# Tuning a nanobody against the Doc toxin

An arginine on a helical face of the Doc toxin (death on curing protein) from Emcibacter sp. stood out at this binding site, offering both a positive charge and a long side chain to lean against. All structures and outcomes below were computed, and none was checked in the lab.

Target sequence: MRWNVNLTKNGKKTLSAQLSYIHEQNPNGARRVAMAVALNLQQLAAFPKIGKKGRVAGTRELVIPGTPFIAIYRIKGRRVDVLRVLHSRQKWPR

Starting nanobody (VHH): QVQLVQSGGGLVQAGGSLRLSCAASVRTFSLFLMGWYRQAPGKQRELVADIIFGGMPNYADSGKGRFTISRDNAKNTVYLQMNRLKPEDTAVYYCHAANLFNPGESAWGQGTQVTVSS

Co-folded model of the target and the binder:
Amino acid sequence: MRWNVNLTKNGKKTLSAQLSYIHEQNPNGARRVAMAVALNLQQLAAFPKIGKKGRVAGTRELVIPGTPFIAIYRIKGRRVDVLRVLHSRQKWPR
Amino acid sequence: QVQLVQSGGGLVQAGGSLRLSCAASVRTFSLFLMGWYRQAPGKQRELVADIIFGGMPNYADSGKGRFTISRDNAKNTVYLQMNRLKPEDTAVYYCHAANLFNPGESAWGQGTQVTVSS
Repeated sequence: MRWNVNLTKNGKKTLSAQLSYIHEQNPNGARRVAMAVALNLQQLAAFPKIGKKGRVAGTRELVIPGTPFIAIYRIKGRRVDVLRVLHSRQKWPR
Repeated sequence: QVQLVQSGGGLVQAGGSLRLSCAASVRTFSLFLMGWYRQAPGKQRELVADIIFGGMPNYADSGKGRFTISRDNAKNTVYLQMNRLKPEDTAVYYCHAANLFNPGESAWGQGTQVTVSS
């Protein structure tokens, strides 16, 4: 069984902001992080519950190995909506 | 169904410049990893440069400092600006698109010949 993984508008926005920040400091690092995020988010297509239950009810949180980032996502039927990609030091939900 | 249309190749003298273009027929262009590859006669196809959403370029050593990849998400187009061309840059150049979050959704462009004479 497969789920369709989708980045929401805010998922794209937060991921893009993280990658832009890293790119300014370490362009090759930004690419590595982008690939790590893509690989781990694709695993949600087969294993949507691998993230821990999130701080916000109805969400889950997936730590992206080898990066300081956490994907905040929600399972809706056959779709996985990635709501945000945040640095572990960023506030959430506040 | 991803369809890519390339333009901008040709014959140029060493030290010259060319700009390659690749237009994509996709709905969610920003999700695609867009890249340029090249294949010289008798060699395997090799990466030249790629770029992800957010404008994060990556360059192979062969063209670093001389080539610039860019993308215009409003026009669904990726570009390769090639400066200070050398005869060693002679190859067929291919555009590649891969949906970063659905890797089965990918395509290659038709290829464009770049010939650099000495």

Numbering runs sequentially along each chain rather than following an antibody scheme, and all mutations were in the binder.

That arginine, target R31, formed a salt bridge with binder D50 and touched N58, both in CDR2. Binder F53 and M56 covered the target helix from L15 to H23, while L31 in CDR1 met target K12. In CDR3, L100, F101 and P103 lay against target L7, M35, A38, L41 and Q42. This was the first working design, meaning the best so far, against which a trial was judged.

## Trial 1: F101Y

Binder F101 sat among target L7, A38 and L41. Changing it to tyrosine was predicted to diminish binding sharply, and no reliable pose emerged. The only addition was a hydroxyl, which probably found neither room nor a polar partner in this greasy patch.

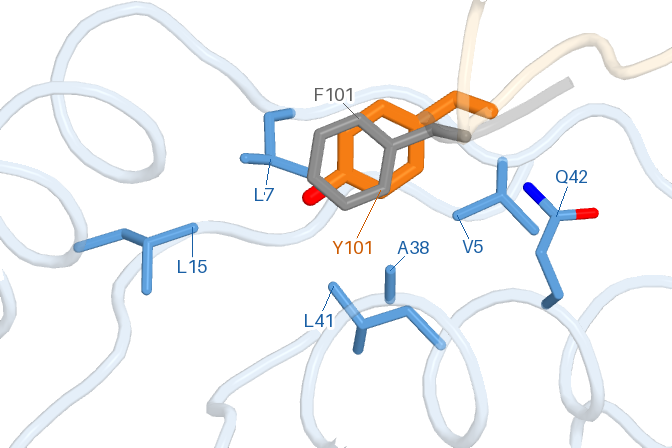
F101Y laid onto the earlier pose, with the old side chain gray, the new one orange and target residues, including L7, A38 and L41, blue. The close-ups each come from a single predicted structure, whose polar contacts are dashed; some don't hold up in repeat predictions, and the text doesn't count them.

## Trial 2: N58G+L100F+P103S

Binder N58 touched target R31, L100 covered M35 and A38, and P103 rested on Q42. The triple mutant was inferior by the score and could not be placed with confidence. Trimming two contacting side chains or enlarging the third could each have been responsible.

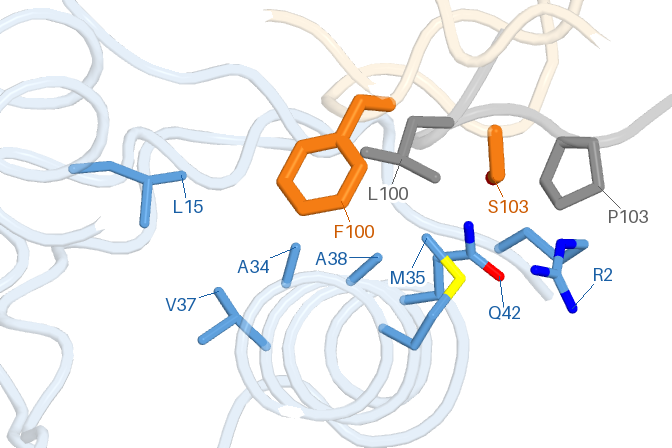
L100F and P103S near target M35, A38 and Q42.

## Trial 3: M56Q+N58G+P103L

Binder M56 lay along target L19, S20 and H23, with N58 at R31 and P103 at Q42. The predicted effect was negative, and the binding geometry was uncertain. N58G was common to this loss and the previous one, but it was never tried alone.

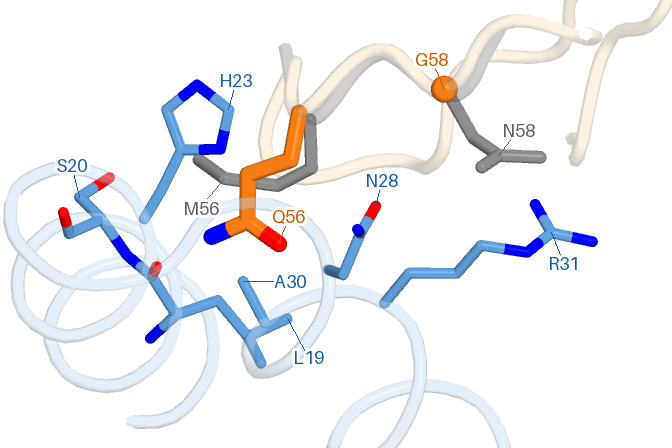
M56Q and N58G laid onto the earlier pose, beside target L19, H23 and R31.

## Trial 4: S30E+G54L+S106N

Neither S30 in CDR1 nor S106 in CDR3 had a steady partner, and G54 in CDR2 only grazed target S16 and S20. Together the mutations were predicted to boost binding greatly, and all three entered the working design.

Binder E30 formed a salt bridge with target K12, and L54 settled onto target S16 and L19, while N106 stayed unengaged. Binder M56 also gained packing and a backbone hydrogen bond with target R31. The added charge pair and hydrophobic coverage were both plausible contributors, though their shares could not be separated.

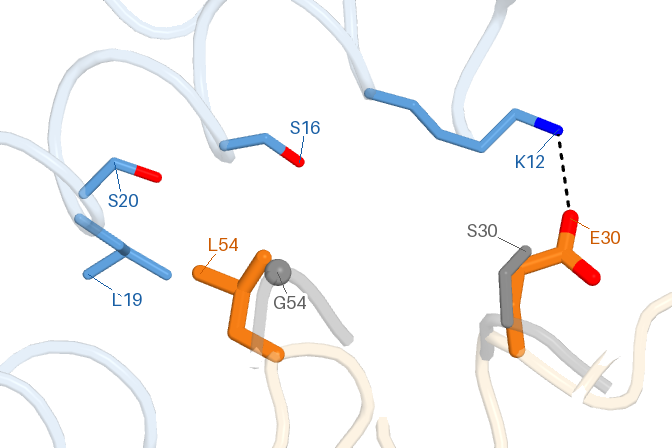
G54L and S30E with target K12, S16, L19 and S20.

## Trial 5: L54P

Proline replaced the new leucine lying on target S16 and L19, and the result was a predicted loss. P54 made no steady contact and binder M56 let go of target R31, although binder I52 picked up target A34. Leucine's reach probably mattered, and proline may also have bent the loop unfavorably.

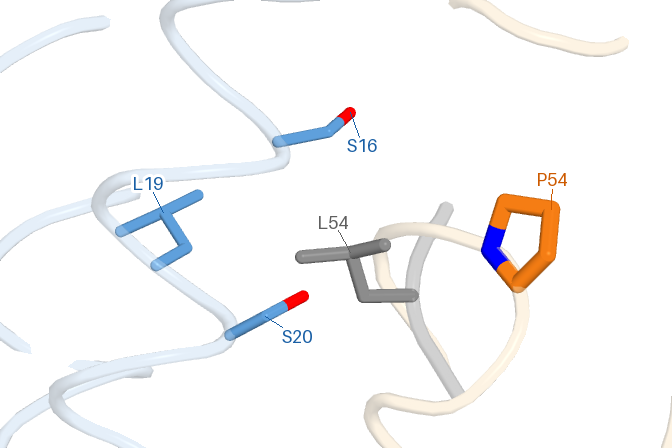
L54P beside target S16, L19 and S20.

## Trial 6: F101M

In the working design, F101 touched target V5, L7, A38 and L41. Methionine there was far inferior by the score and gave no trustworthy pose. Together with the tyrosine result, this suggested that the patch preferred a flat, wholly nonpolar ring, and that hydrophobicity alone was insufficient.

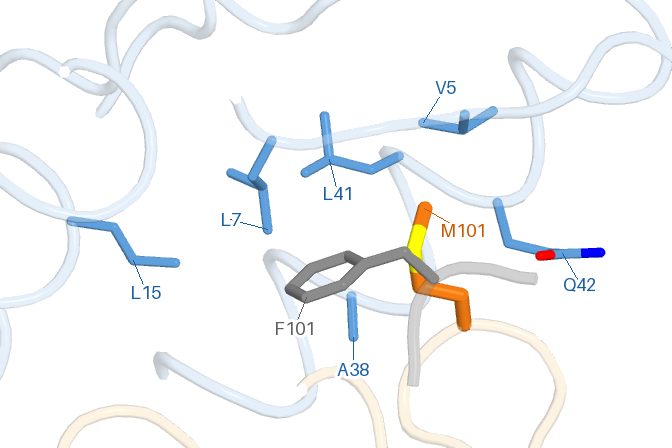
F101M among target V5, L7, A38 and L41.

## Trial 7: D50E+L100N+P103H

Binder D50 held the salt bridge to target R31. L100 covered target M35 and A38 and made a backbone hydrogen bond to Q42, which P103 also touched. A large predicted loss followed, with no dependable placement. A longer acid, a polar amide on a hydrophobic surface and the removal of a loop-stiffening proline were all possible causes.

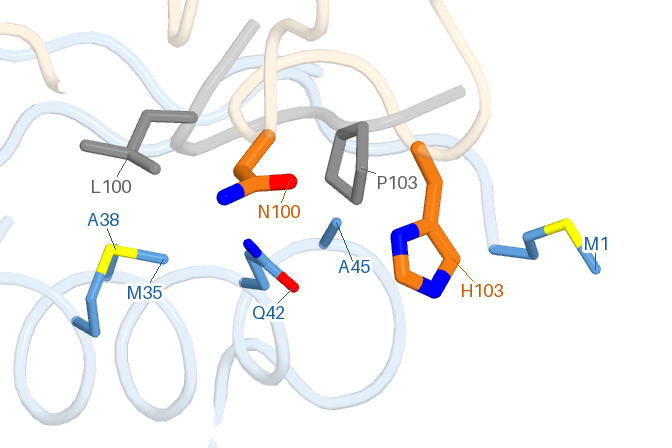
L100N and P103H laid onto the earlier pose, near target M35, A38 and Q42.

## Trial 8: L33F+N58R+F101M

Binder L33 brushed target R31, N58 leaned on it, and F101 occupied the patch around target L7 and L41. The combination was predicted to diminish binding severely, and its pose was unresolved. F101M had already done comparable harm alone, so any repulsion between the new arginine and target R31 remained conjecture.

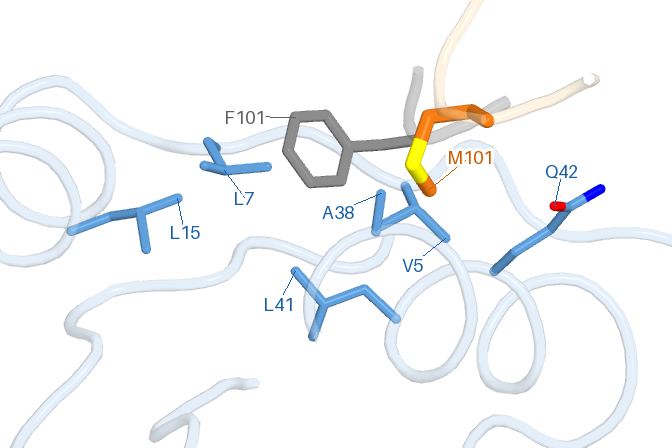
F101M with target L7, L15, A38 and L41.

## Trial 9: E30G+I51T+L100P

Binder E30 paired with target K12, I51 lay at the fringe of R31, and L100 engaged M35, A38 and Q42. The predicted effect was strongly negative, leaving no credible complex to inspect. Glycine could not keep the salt bridge and proline may have distorted CDR3, but neither effect was isolated.

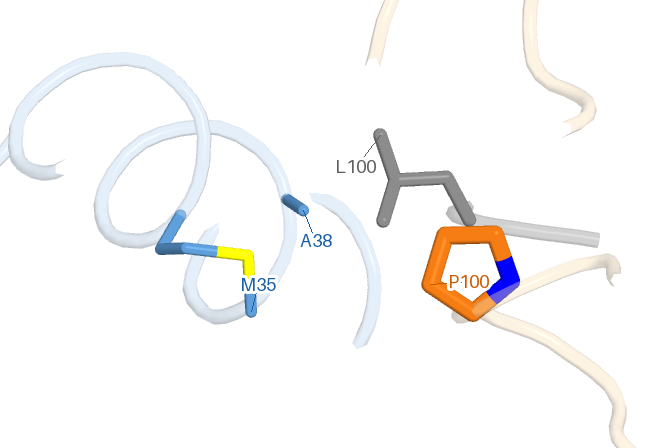
L100P opposite target M35 and A38.

## Trial 10: L31F+L33E+L100F

Three binder leucines changed: L31 on target K12, L33 near R31, and L100 on M35 and A38. By the score the variant was far inferior, and it lacked a well-defined pose. L100F had now appeared in two losses, which fitted crowding against the helix, although other mutations accompanied it both times.

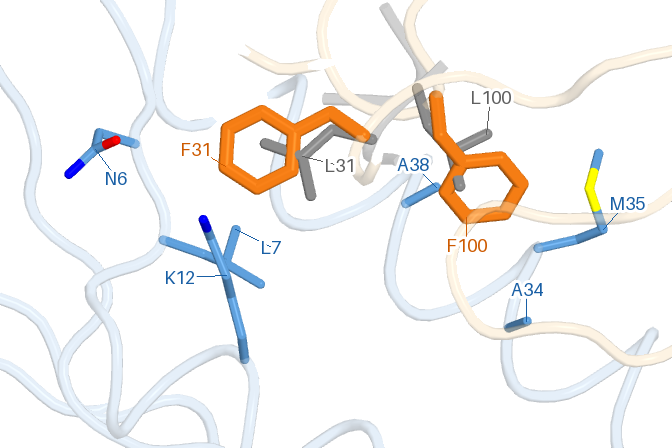
L100F and L31F with target K12, M35 and A38.

## Trial 11: I52W

Binder I52 made only glancing contact with target R31, A34 and M35. Tryptophan brought a large predicted loss, and the nanobody could no longer be positioned reliably. Light contact need not mean spare room, and the bulky indole probably did not fit.

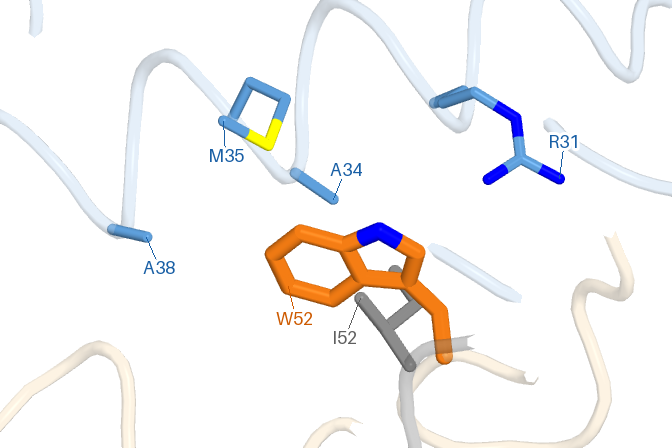
I52W near target R31, A34, M35 and A38.

## Trial 12: L33A+M34V+A98V

Binder L33 skimmed target R31, while binder M34 and A98 had no lasting target contact. Predicted binding was essentially unchanged, so the working design stayed as it was. None of the new side chains engaged the target, though binder F53 gained contact with target A34. A neutral total could still have hidden opposing effects.

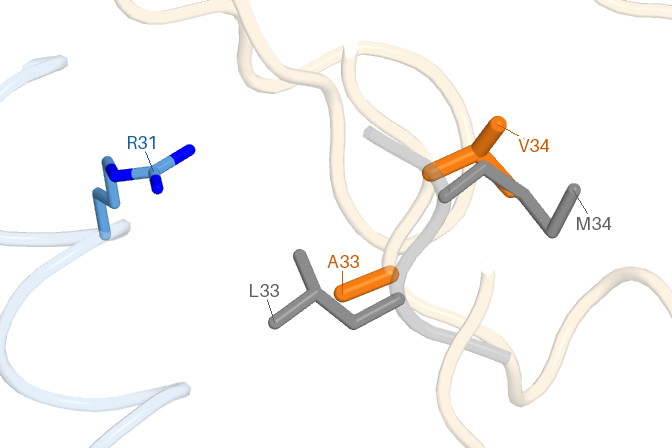
L33A and M34V with target R31.

## Trial 13: F53V

The ring of binder F53 lay on target L15 and L19. Shrinking it to valine was predicted to diminish binding greatly, with no convincing pose. The short, branched side chain probably could not reach across the two leucines.

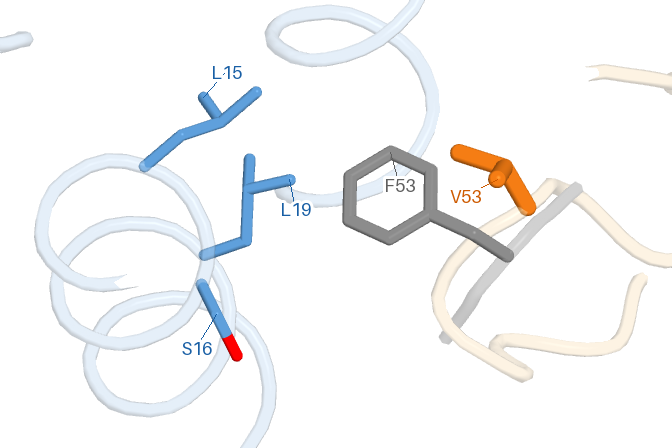
F53V beside target L15, S16 and L19.

## Trial 14: M34V+F53M+M56I

Binder M34 had no steady partner, F53 covered target L15 and L19, and M56 met target H23, A30 and R31. This variant was superior by the score and became the working design.

M53 and I56 kept their predecessors' contacts, including the backbone hydrogen bond to target R31, and V34 stayed off the target. The contacts therefore did not explain the gain. Methionine apparently had the reach at position 53 that valine lacked, but no single mutation could be credited.

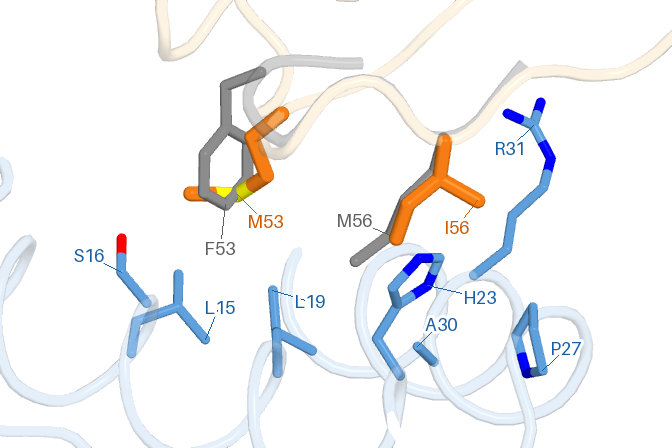
M56I and F53M with target L15, L19, H23, A30 and R31.

## Trial 15: P57T

P57 in CDR2 made only slight contact with target R31. Threonine gave a predicted gain and was carried forward. T57 was just as peripheral, while target R31 lost its packing with binder I52 and its backbone hydrogen bond with I56. With no new contact to account for the gain, relief of proline's backbone constraint was a reasonable guess.

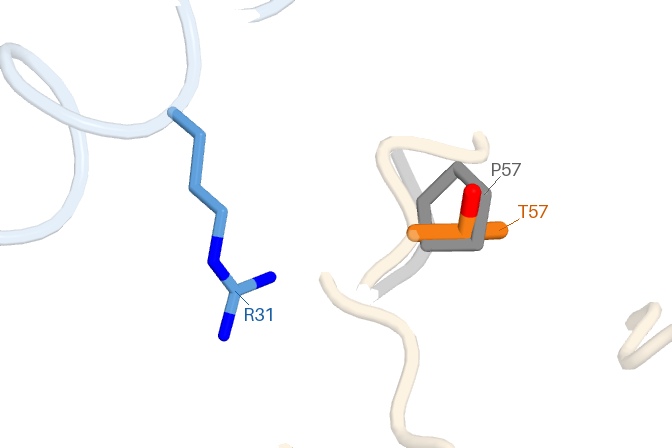
P57T next to target R31.

## Trial 16: T57A

Alanine replaced the threonine at the edge of target R31. The predicted effect was neutral, and T57 was retained. A57 grazed the same arginine, suggesting that the earlier benefit came from removing proline more than from adding a hydroxyl.

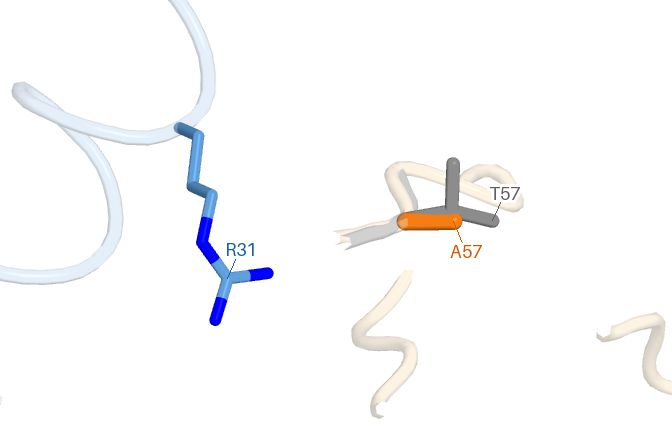
T57A next to target R31.

## Trial 17: I56L+T57I+N102D

Binder I56 touched target H23, A30 and R31, and T57 brushed R31. Binder N102 rested on target V5 and hydrogen-bonded to its backbone. The set was inferior by the score.

L56 kept the same partners and regained the backbone hydrogen bond to target R31, while I57 stayed marginal. D102 traded target V5 for a salt bridge with target R2. Elsewhere, binder I52 gained target M35 and L54 lost target S20. Giving up V5 may have outweighed the new charge pair, since aspartate lacks asparagine's side-chain hydrogen-bond donor, but the other mutations could also have contributed.

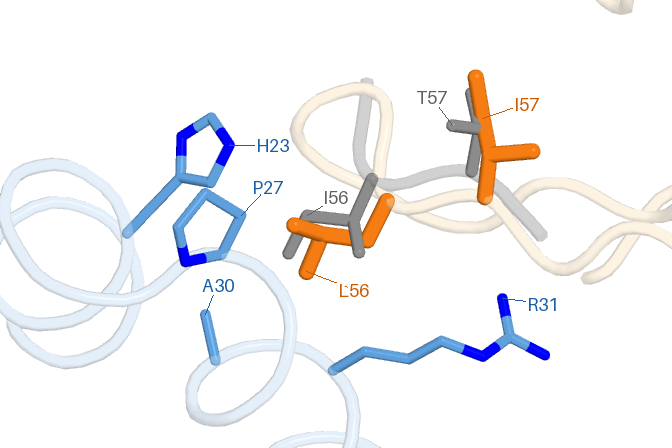
I56L and T57I with target H23, P27, A30 and R31.

## Trial 18: L33A

By now binder L33 had no steady target contact. Cutting it to alanine produced a large predicted loss. A33 also stayed off the target, and the lost contact between binder L54 and target S20 hardly explained the drop. Leucine may have supported the binding loops from within. In trial 12, A98V or the different CDR2 sequence might have compensated for its absence.

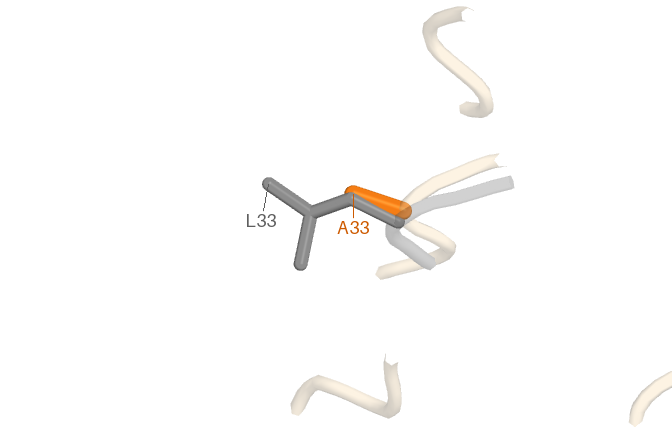
L33A, with no target residue near enough to be drawn.

## The resulting design

The best design came from trial 15 and carried S30E+M34V+F53M+G54L+M56I+P57T+S106N. It was far superior to the start by the score, with a confidently predicted interface.

Final sequence: QVQLVQSGGGLVQAGGSLRLSCAASVRTFELFLVGWYRQAPGKQRELVADIIMLGITNYADSGKGRFTISRDNAKNTVYLQMNRLKPEDTAVYYCHAANLFNPGENAWGQGTQVTVSS

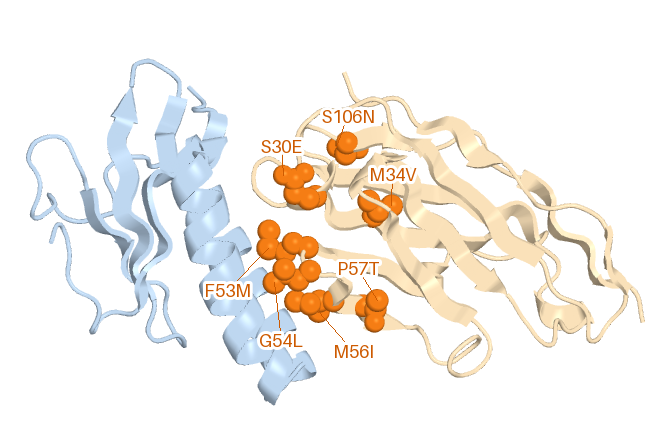
The final complex, with the target pale blue, the binder pale orange and side chains differing from the start as orange spheres.

## What this target wants from a binder

The predictions favored hydrophobic coverage of two areas. In CDR3, phenylalanine at 101 suited target L7, L15, A38 and L41, flanked by leucine at 100 on M35 and A38 and proline at 103 on Q42. In CDR2, methionine or phenylalanine at 53, leucine at 54, and isoleucine or methionine at 56 suited the surface from target L15 to R31.

The favored polar contacts were binder D50 and N58 at target R31, and binder N102 at the backbone of target V5, although these were only changed in combinations. Binder E30 arrived with a large predicted gain, but its salt bridge was not among the final contacts, where binder L31 still met target K12. Position 57 did better with threonine or alanine than with proline.

The predictions argued against tyrosine or methionine at binder position 101, valine at 53, proline at 54 and tryptophan at 52. They also disfavored trimming binder L33 on its own, even when it made no steady contact with the target.